Designing a nanobody against ferredoxin III

How does a binder grip a surface where nonpolar side chains, exposed backbone and charges of both signs lie close together? Hydrophobic groups need snug partners, while any polar group taken out of water needs a new hydrogen bond or an opposite charge. This site on ferredoxin III from Desulfuromonadales poses both problems.

The target sequence, which may be one domain of the protein, is: MAVLTGKTRGGADWTPTFAESIDPEKCIGCGRCYKACSRQVLGPMDIEDEENYSTRMVMSIVAPDNCIGCAGCGVTCPKKCFTFTTLEI

The starting nanobody is: QVQLVESGGALVQPGGSLRLSCAASGFTSSLNNMRWYRQAPGKEREWVAGMNSFIGYTSYEDSVKGRFTISRDDARNTVYLQMNSLKPEDTAVYYCNVGPYSEYWGQGTQVTVSS

Here is the predicted structure of the unmutated complex.
């Protein structure tokens, strides 16, 4: 199985890795990944804990097809919430 | 020393309005995650509204949508809750809660809505 690959401007190989998931238990809702994403892949989501009568904002993947695989969201995340995957072609 | 002080609670009639304030002091970094909770007598504390000012996000518990507005003063570490069309069911002690780990709480301010 081949995966999608590209070249840098200087001709070096690179492989885009696309945002696959965000762990809501690790997320602190800081929004750094949201600001880092130029493709509007991410968005806020409220998650409820009805047993504790609490709600908190976390980040979620709202438009996965916009992702270009730069992984900038993972680089900026202080809690290592992201998983990434390659694209099979 | 981190401190949060709520104010603005009062006795109001149904249909009235109040603005609550939460003044934050002692923080060394920006406060981006700010929330309001309330606790009525004999009930568990419940979330009312939240905001993340870094990304410009606000959200509300369903029963207060359209009546309550959370906001902040960017120049000051103060978060507000504008409460309109108040109902007896809104009677509670209101608390602000801040921090990325939800770790800082105020002492609360009493709101009483009764005819």
């Amino acid at each position: 199985m081949a995966v999608l690959t590209g070249k840098t401007r200087g001709g070096a190989d690179w492989t885009p890795t696309f945002a696959e998931s965000i762990d809501p238990e690790k997320c602190i809702g800081c929004g750094r990944c949201y600001k880092a994403c130029s493709r509007q892949v991410l968005g806020p989501m409220d998650i409820e804990d009805e047993e504790n009568y609490s709600t908190r904002m976390v980040m979620s993947i709202v438009a996965p097809d916009n992702c270009i695989g730069c992984a900038g969201c993972g680089v900026t995340c202080p809690k290592k919430c992201f998983t990434f995957t390659t694209l099979e072609i | 020393q981190v401190q949060l002080v709520e104010s603005g609670g009062a006795l109001v009639q149904p249909g009235g309005s109040l603005r609550l304030s939460c003044a934050a002091s002692g923080f060394t970094s920006s406060l981006n995650n700010m929330r309001w909770y309330r606790q009525a007598p004999g009930k568990e504390r419940e979330w009312v509204a939240g905001m993340n000012s870094f990304i410009g996000y606000t959200s509300y518990e369903d029963s207060v949508k359209g009546r309550f507005t959370i906001s902040r003063d960017d120049a000051r570490n103060t978060v507000y809750l504008q409460m309109n069309s108040l109902k007896p069911e809104d009677t509670a002690v209101y608390y602000c809660n801040v921090g990325p780990y939800s770790e800082y709480w105020g002492q609360g301010t009493q709101v009483t809505v009764s005819s």

Residues are numbered sequentially along each chain, not by an antibody scheme. Every structure and every effect on binding here is a model's prediction, not a measurement.

The site includes the target's I28 to G31 loop, a helix bearing R32, Y34 and K35, and strands bearing P44, D46, M57 and M59. The binder meets it with its three CDR loops and some framework residues. Each variant is built on and compared with the reference, the best design so far.

What happens when F54L and I55L are made together in CDR2? The variant ranks far lower. In the reference, binder F54 lies against target G31 and K35 and hydrogen-bonds to K35 through its backbone, while binder I55 touches target G31, Y34 and P44. Leucines keep both positions nonpolar but change their shape, and the model cannot place the variant reliably.

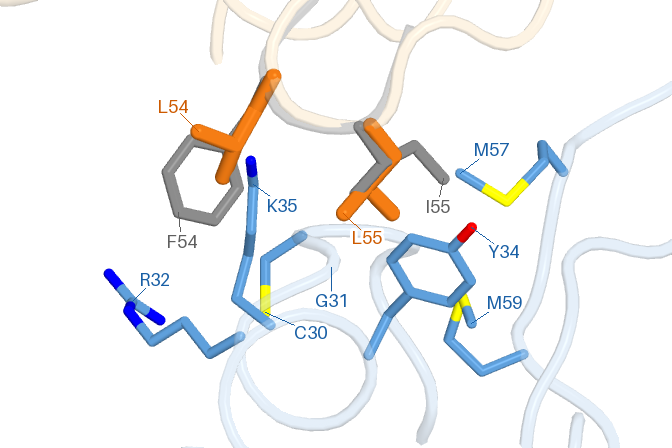
F54L and I55L overlaid on the earlier pose near target G31, Y34 and K35, with old side chains gray, new ones orange and target residues blue. The close-ups each come from a single predicted structure, whose polar contacts are dashed; only those that persist from model to model count as bonds in the text.

How does N52A with I55T fare in the same loop? It is predicted to bind much worse. Binder N52 hydrogen-bonds to the backbone of target G29 and touches target M57. Alanine's side chain cannot make that bond, and threonine brings a hydroxyl toward target Y34 and P44. Either could be responsible, and no dependable pose emerges.

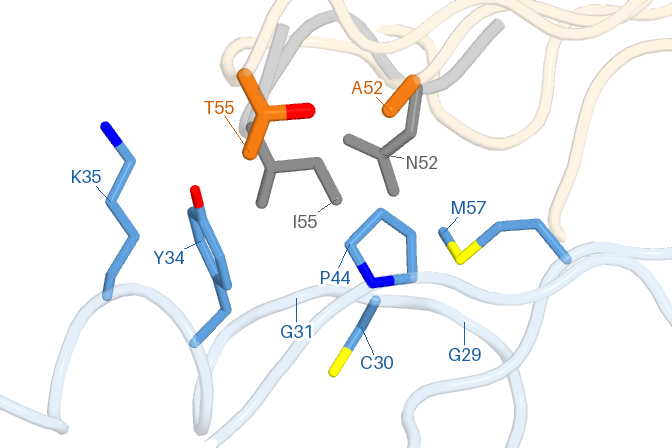
N52A and I55T overlaid on the earlier pose near target G29, Y34 and P44.

What does F54L do alone? It is predicted to destabilize the complex greatly, leaving the binding mode uncertain. In this starting design, the flat ring may supply support against target G31 and K35 that leucine cannot replace.

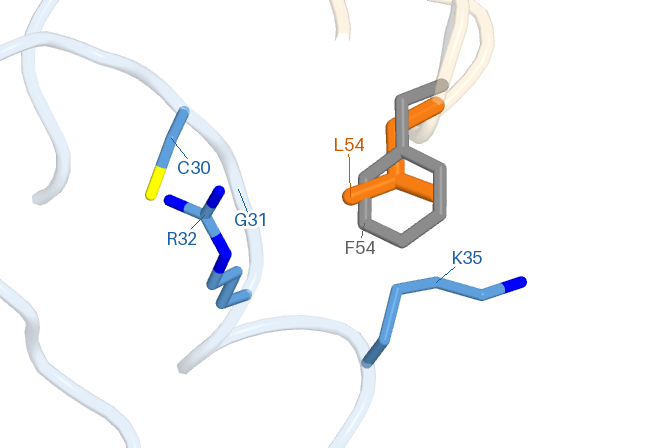
F54L beside target G31, R32 and K35.

What about N52M in CDR2 with P100D in CDR3? This variant ranks higher and becomes the reference. Methionine gives up asparagine's hydrogen bond but spreads across target G29, P44, M57, V58 and M59, a largely nonpolar surface suited to a flexible hydrophobic chain. Binder D100 keeps proline's contact with target I28, reaches C30 and forms a salt bridge with R32. The pose also shifts, and binder N32 takes over from N33 in bonding to the target's G29 backbone. Neither edit can be credited separately.

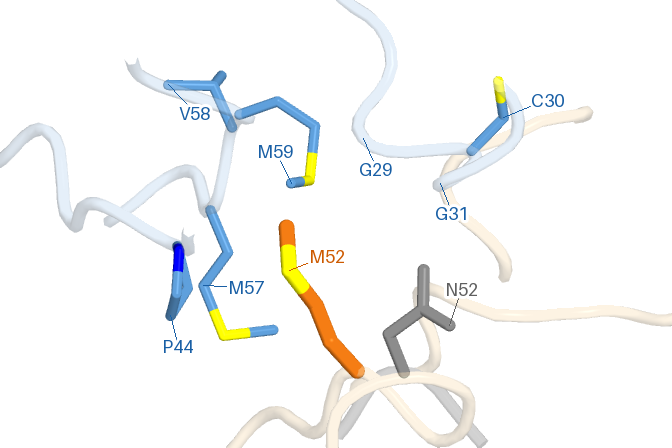
N52M among target G29, P44, M57, V58 and M59.

How does the complex respond to Y57M in CDR2? The variant comes out far behind in the prediction, without a trustworthy pose. Binder Y57 rests on target P44, D46 and M57 and hydrogen-bonds to D46. Methionine has neither the ring nor the hydroxyl, so it probably gives up both packing and a partner for that carboxylate.

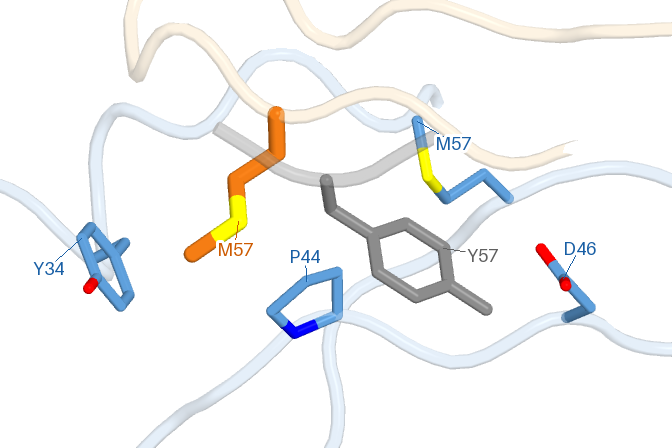
Y57M beside target P44, D46 and M57.

What follows from I55G? It ranks far worse, and its placement is unresolved. Binder I55 now sits against target Y34, P44 and M59. Glycine removes the side chain altogether, which likely leaves that hydrophobic patch uncovered and loosens CDR2.

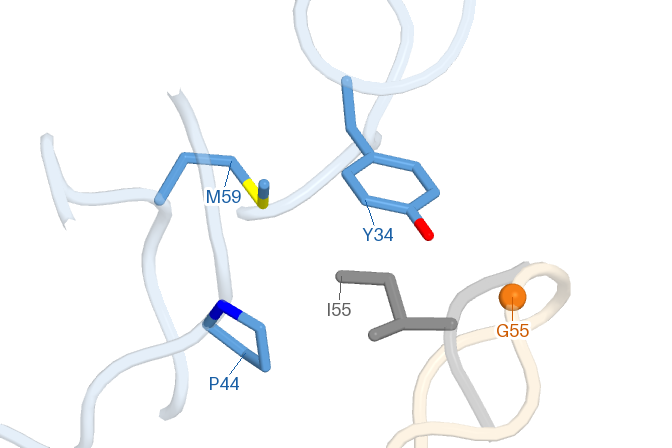
I55G beside target Y34, P44 and M59.

And I55T at the same position? This too is predicted to bind much worse. Threonine still touches target Y34 and P44 but no longer reaches target M59, and binder N33 loses a hydrogen bond to the target's I28 backbone. A hydroxyl seems poorly suited to such nonpolar surroundings.

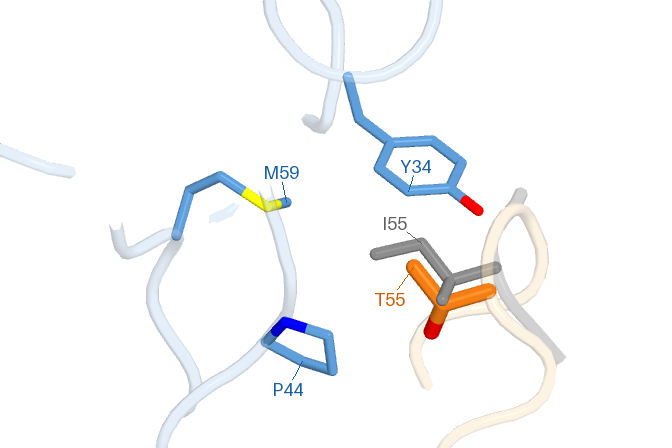
I55T beside target Y34, P44 and M59.

What is the effect of Y101D in CDR3? It is predicted to stabilize the complex and is carried forward. Binder Y101 has no persistent target contact in the reference, whereas aspartate touches target I28 and forms a salt bridge with K79. Pairing those charges plausibly explains the gain, although the hydrogen bonds from CDR1 also rearrange and binder M52 leaves target P44.

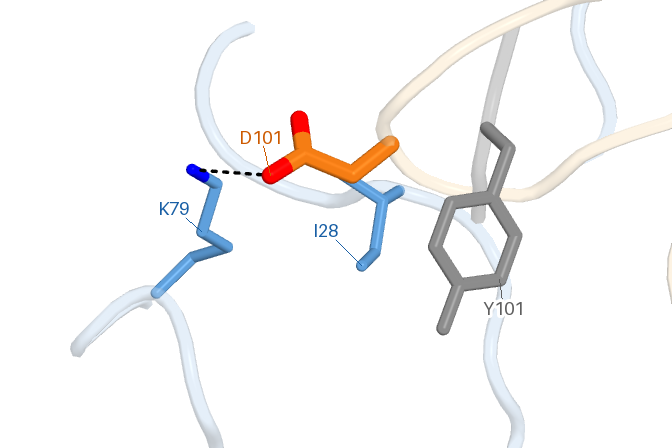
Y101D beside target I28 and K79.

Where does M52S with D101K rank? Far lower, with no reliable pose. Serine is probably too short and polar to replace binder M52 against target G29 and M57. Lysine at binder position 101 would face target K79 with a like charge. Both explanations are reasonable, and the pair cannot distinguish them.

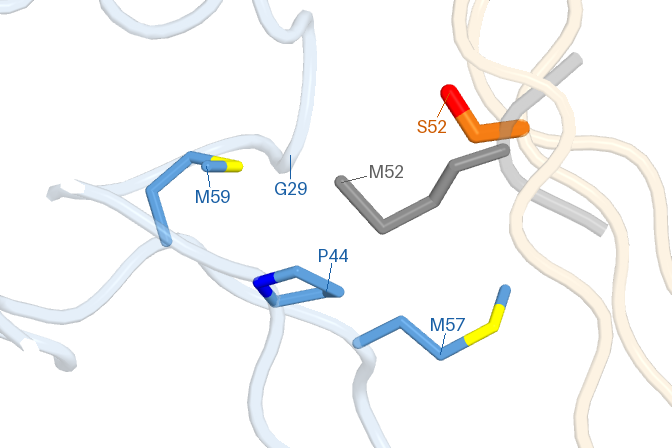
M52S overlaid on the earlier pose near target G29, P44, M57 and M59.

How do N33I in CDR1 and F54Y in CDR2 perform together? The variant is predicted to bind worse. Binder N33 hydrogen-bonds to the backbone of target I28 and G29, while isoleucine only rests against G29, and binder N32 loses its bond to G29 too. Tyrosine extends phenylalanine's contact with target K35 to G31 and R32. The added packing may not repay the lost bonds, though either edit could carry the cost.

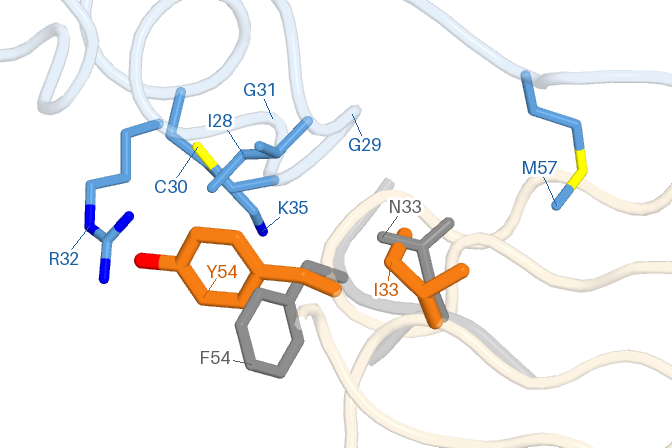
N33I and F54Y near target I28, G29, G31, R32 and K35.

What if the pair is N33V and F54L? The ranking is essentially unchanged, so the reference stays. Valine likewise touches target G29 without asparagine's bonds, and leucine contacts target R32 instead of K35. Binder N32 loses its bonds to the target backbone, but binder M52 gains target P44 and binder S59 gains target M57. These changes may roughly cancel.

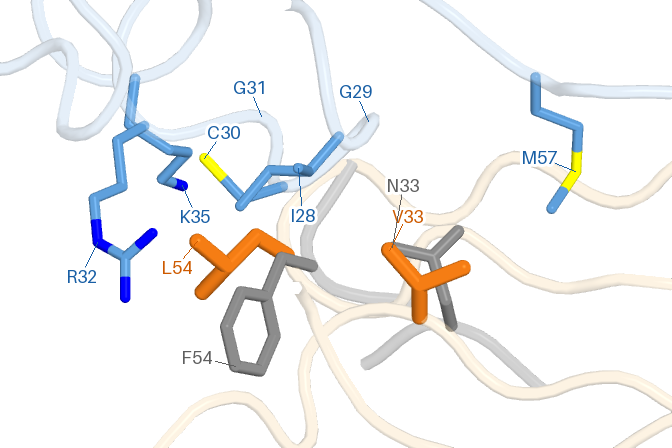
N33V and F54L near target G29, R32 and K35.

What comes of Y57F with D100P? The pair is predicted to destabilize the complex severely, and the model settles on no clear pose. Phenylalanine keeps the ring but lacks the hydroxyl that bonds to target D46. Proline removes a charge and stiffens CDR3 where binder D100 touches target I28 and C30. The hydroxyl's contribution is therefore not isolated.

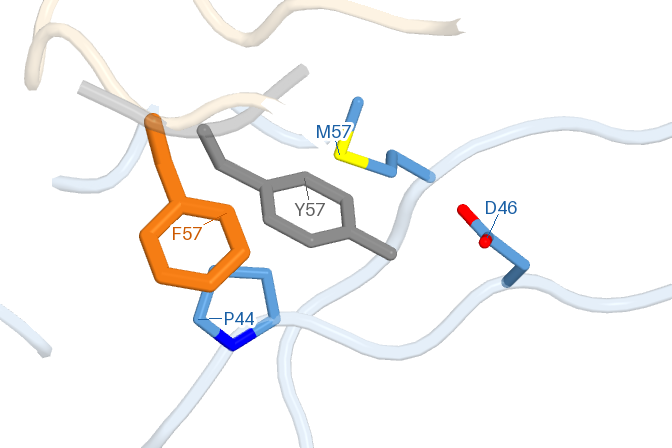
Y57F beside target P44, D46 and M57.

How does F54L fare alongside I55V? It comes out ahead in the prediction, and both edits enter the reference. Leucine touches target G31, R32 and K35, where phenylalanine reached only K35. Valine leaves target G31 but keeps Y34, P44 and M59, with a shape like threonine's and no hydroxyl. Binder M52 regains target P44, while binder N32 loses its bonds to the target backbone. The smaller pair may let CDR2 settle more closely. The contacts do not fully explain why F54L was so costly in the starting design, but its effect evidently depends on the surrounding sequence.

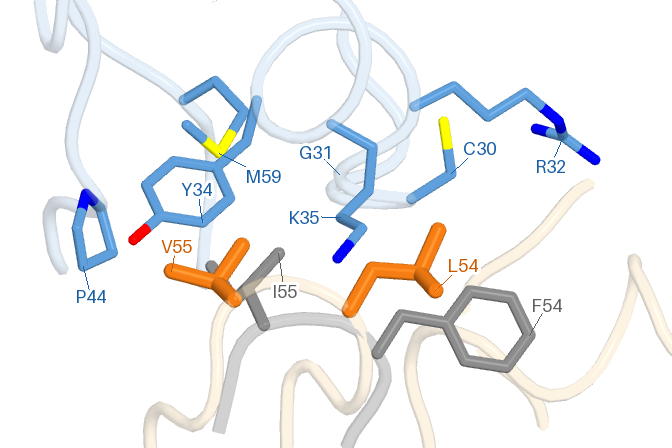
F54L and I55V near target G31, R32, Y34, K35, P44 and M59.

What do N33H and Y57Q do together? They rank far worse, leaving the pose in doubt. Histidine is bulkier than binder N33 and may not reproduce its bonds to the target's I28 and G29 backbone. Glutamine could in principle bond to target D46 but has no ring to lay over target P44 and M57.

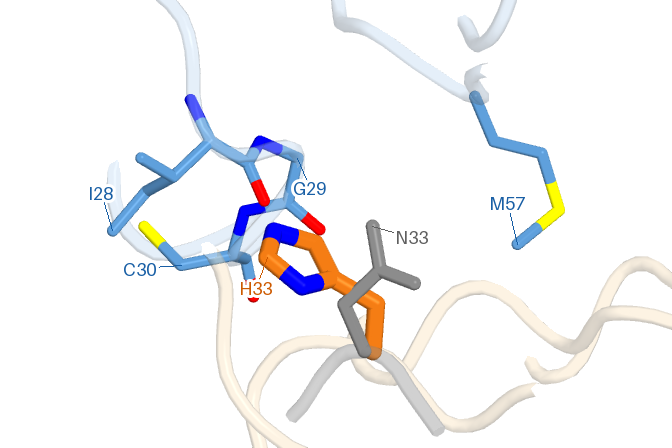
N33H overlaid on the earlier pose near target I28, G29 and C30.

How does M52F combine with Y57V? The variant falls far behind in the prediction and cannot be positioned with confidence. A rigid ring may not fit where binder M52 lies among target G29, P44, M57 and M59. Valine also removes tyrosine's reach and its bond to target D46, so the result says little about M52F alone.

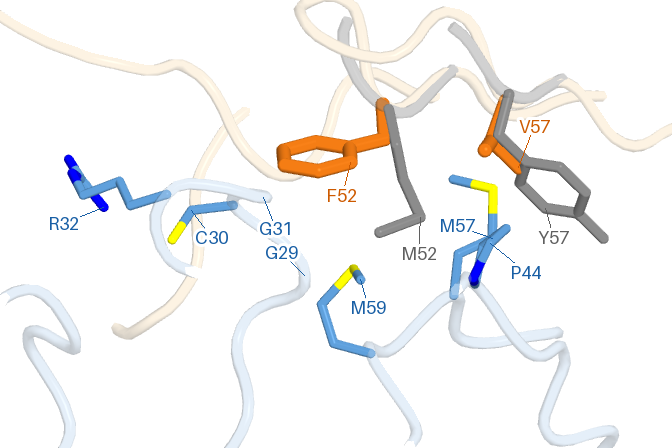
M52F and Y57V overlaid on the earlier pose near target G29, P44, M57 and M59.

And Y57V with S59M, both in CDR2? Predicted binding is much worse, again without a credible pose. Binder Y57 and S59 each hydrogen-bond to target D46 and touch target M57. Neither new side chain can donate such a bond, which could leave the carboxylate covered but unpartnered.

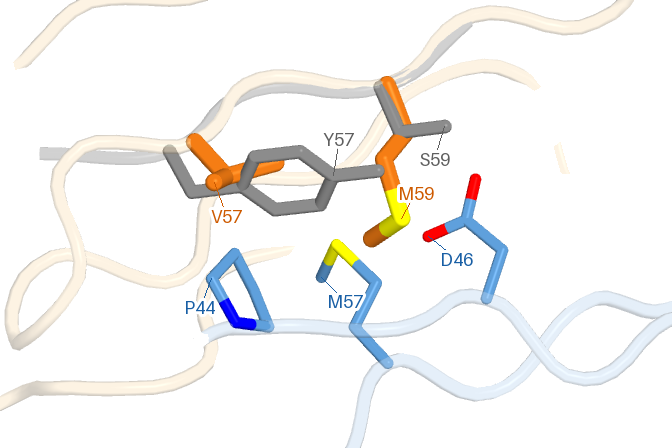
Y57V and S59M overlaid on the earlier pose near target P44, D46 and M57.

The best design overall carries N52M, F54L, I55V, P100D and Y101D. It ranks far higher than the start, and its interface is predicted with confidence.

Its sequence is: QVQLVESGGALVQPGGSLRLSCAASGFTSSLNNMRWYRQAPGKEREWVAGMMSLVGYTSYEDSVKGRFTISRDDARNTVYLQMNSLKPEDTAVYYCNVGDDSEYWGQGTQVTVSS

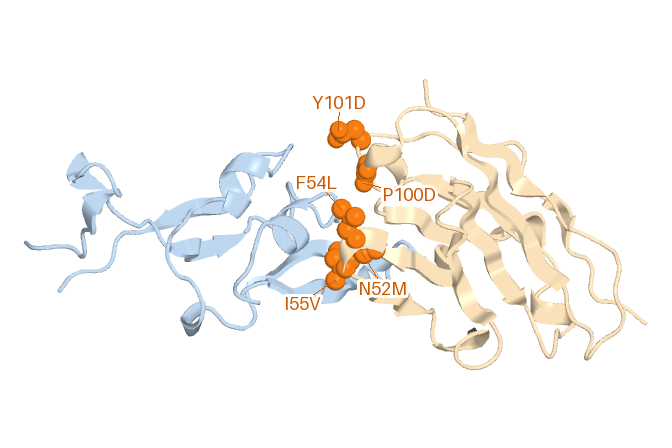
The final complex, with the target pale blue, the binder pale orange and side chains that differ from the start as orange spheres.

What does this target want from a binder? The predictions favor an interface centered on CDR2: a flexible methionine at 52 over target G29, P44, M57 and M59, and a compact, branched nonpolar residue at 55 against target Y34, P44 and M59. Leucine at binder position 54 suits the target helix in the final setting, beside V55. Binder Y57 and S59 supply hydrogen bonds to target D46, and every variant replacing that tyrosine ranks far lower.

Around this core, binder N33 bonds to the target's loop backbone, though a variant with valine there ranks about equally. Framework residues E44 and W47 of the binder meet the target's Y53 to T55 strand. Aspartates at binder positions 100 and 101 suit the neighborhood of target R32 and K79, with direct support only for 101, and neither is among the final model's listed contacts.

The predictions argue against glycine or threonine at binder position 55 and against losing Y57. Less firmly, because these edits come only in pairs, they also disfavor very small residues at binder position 52 and a positive charge facing target K79.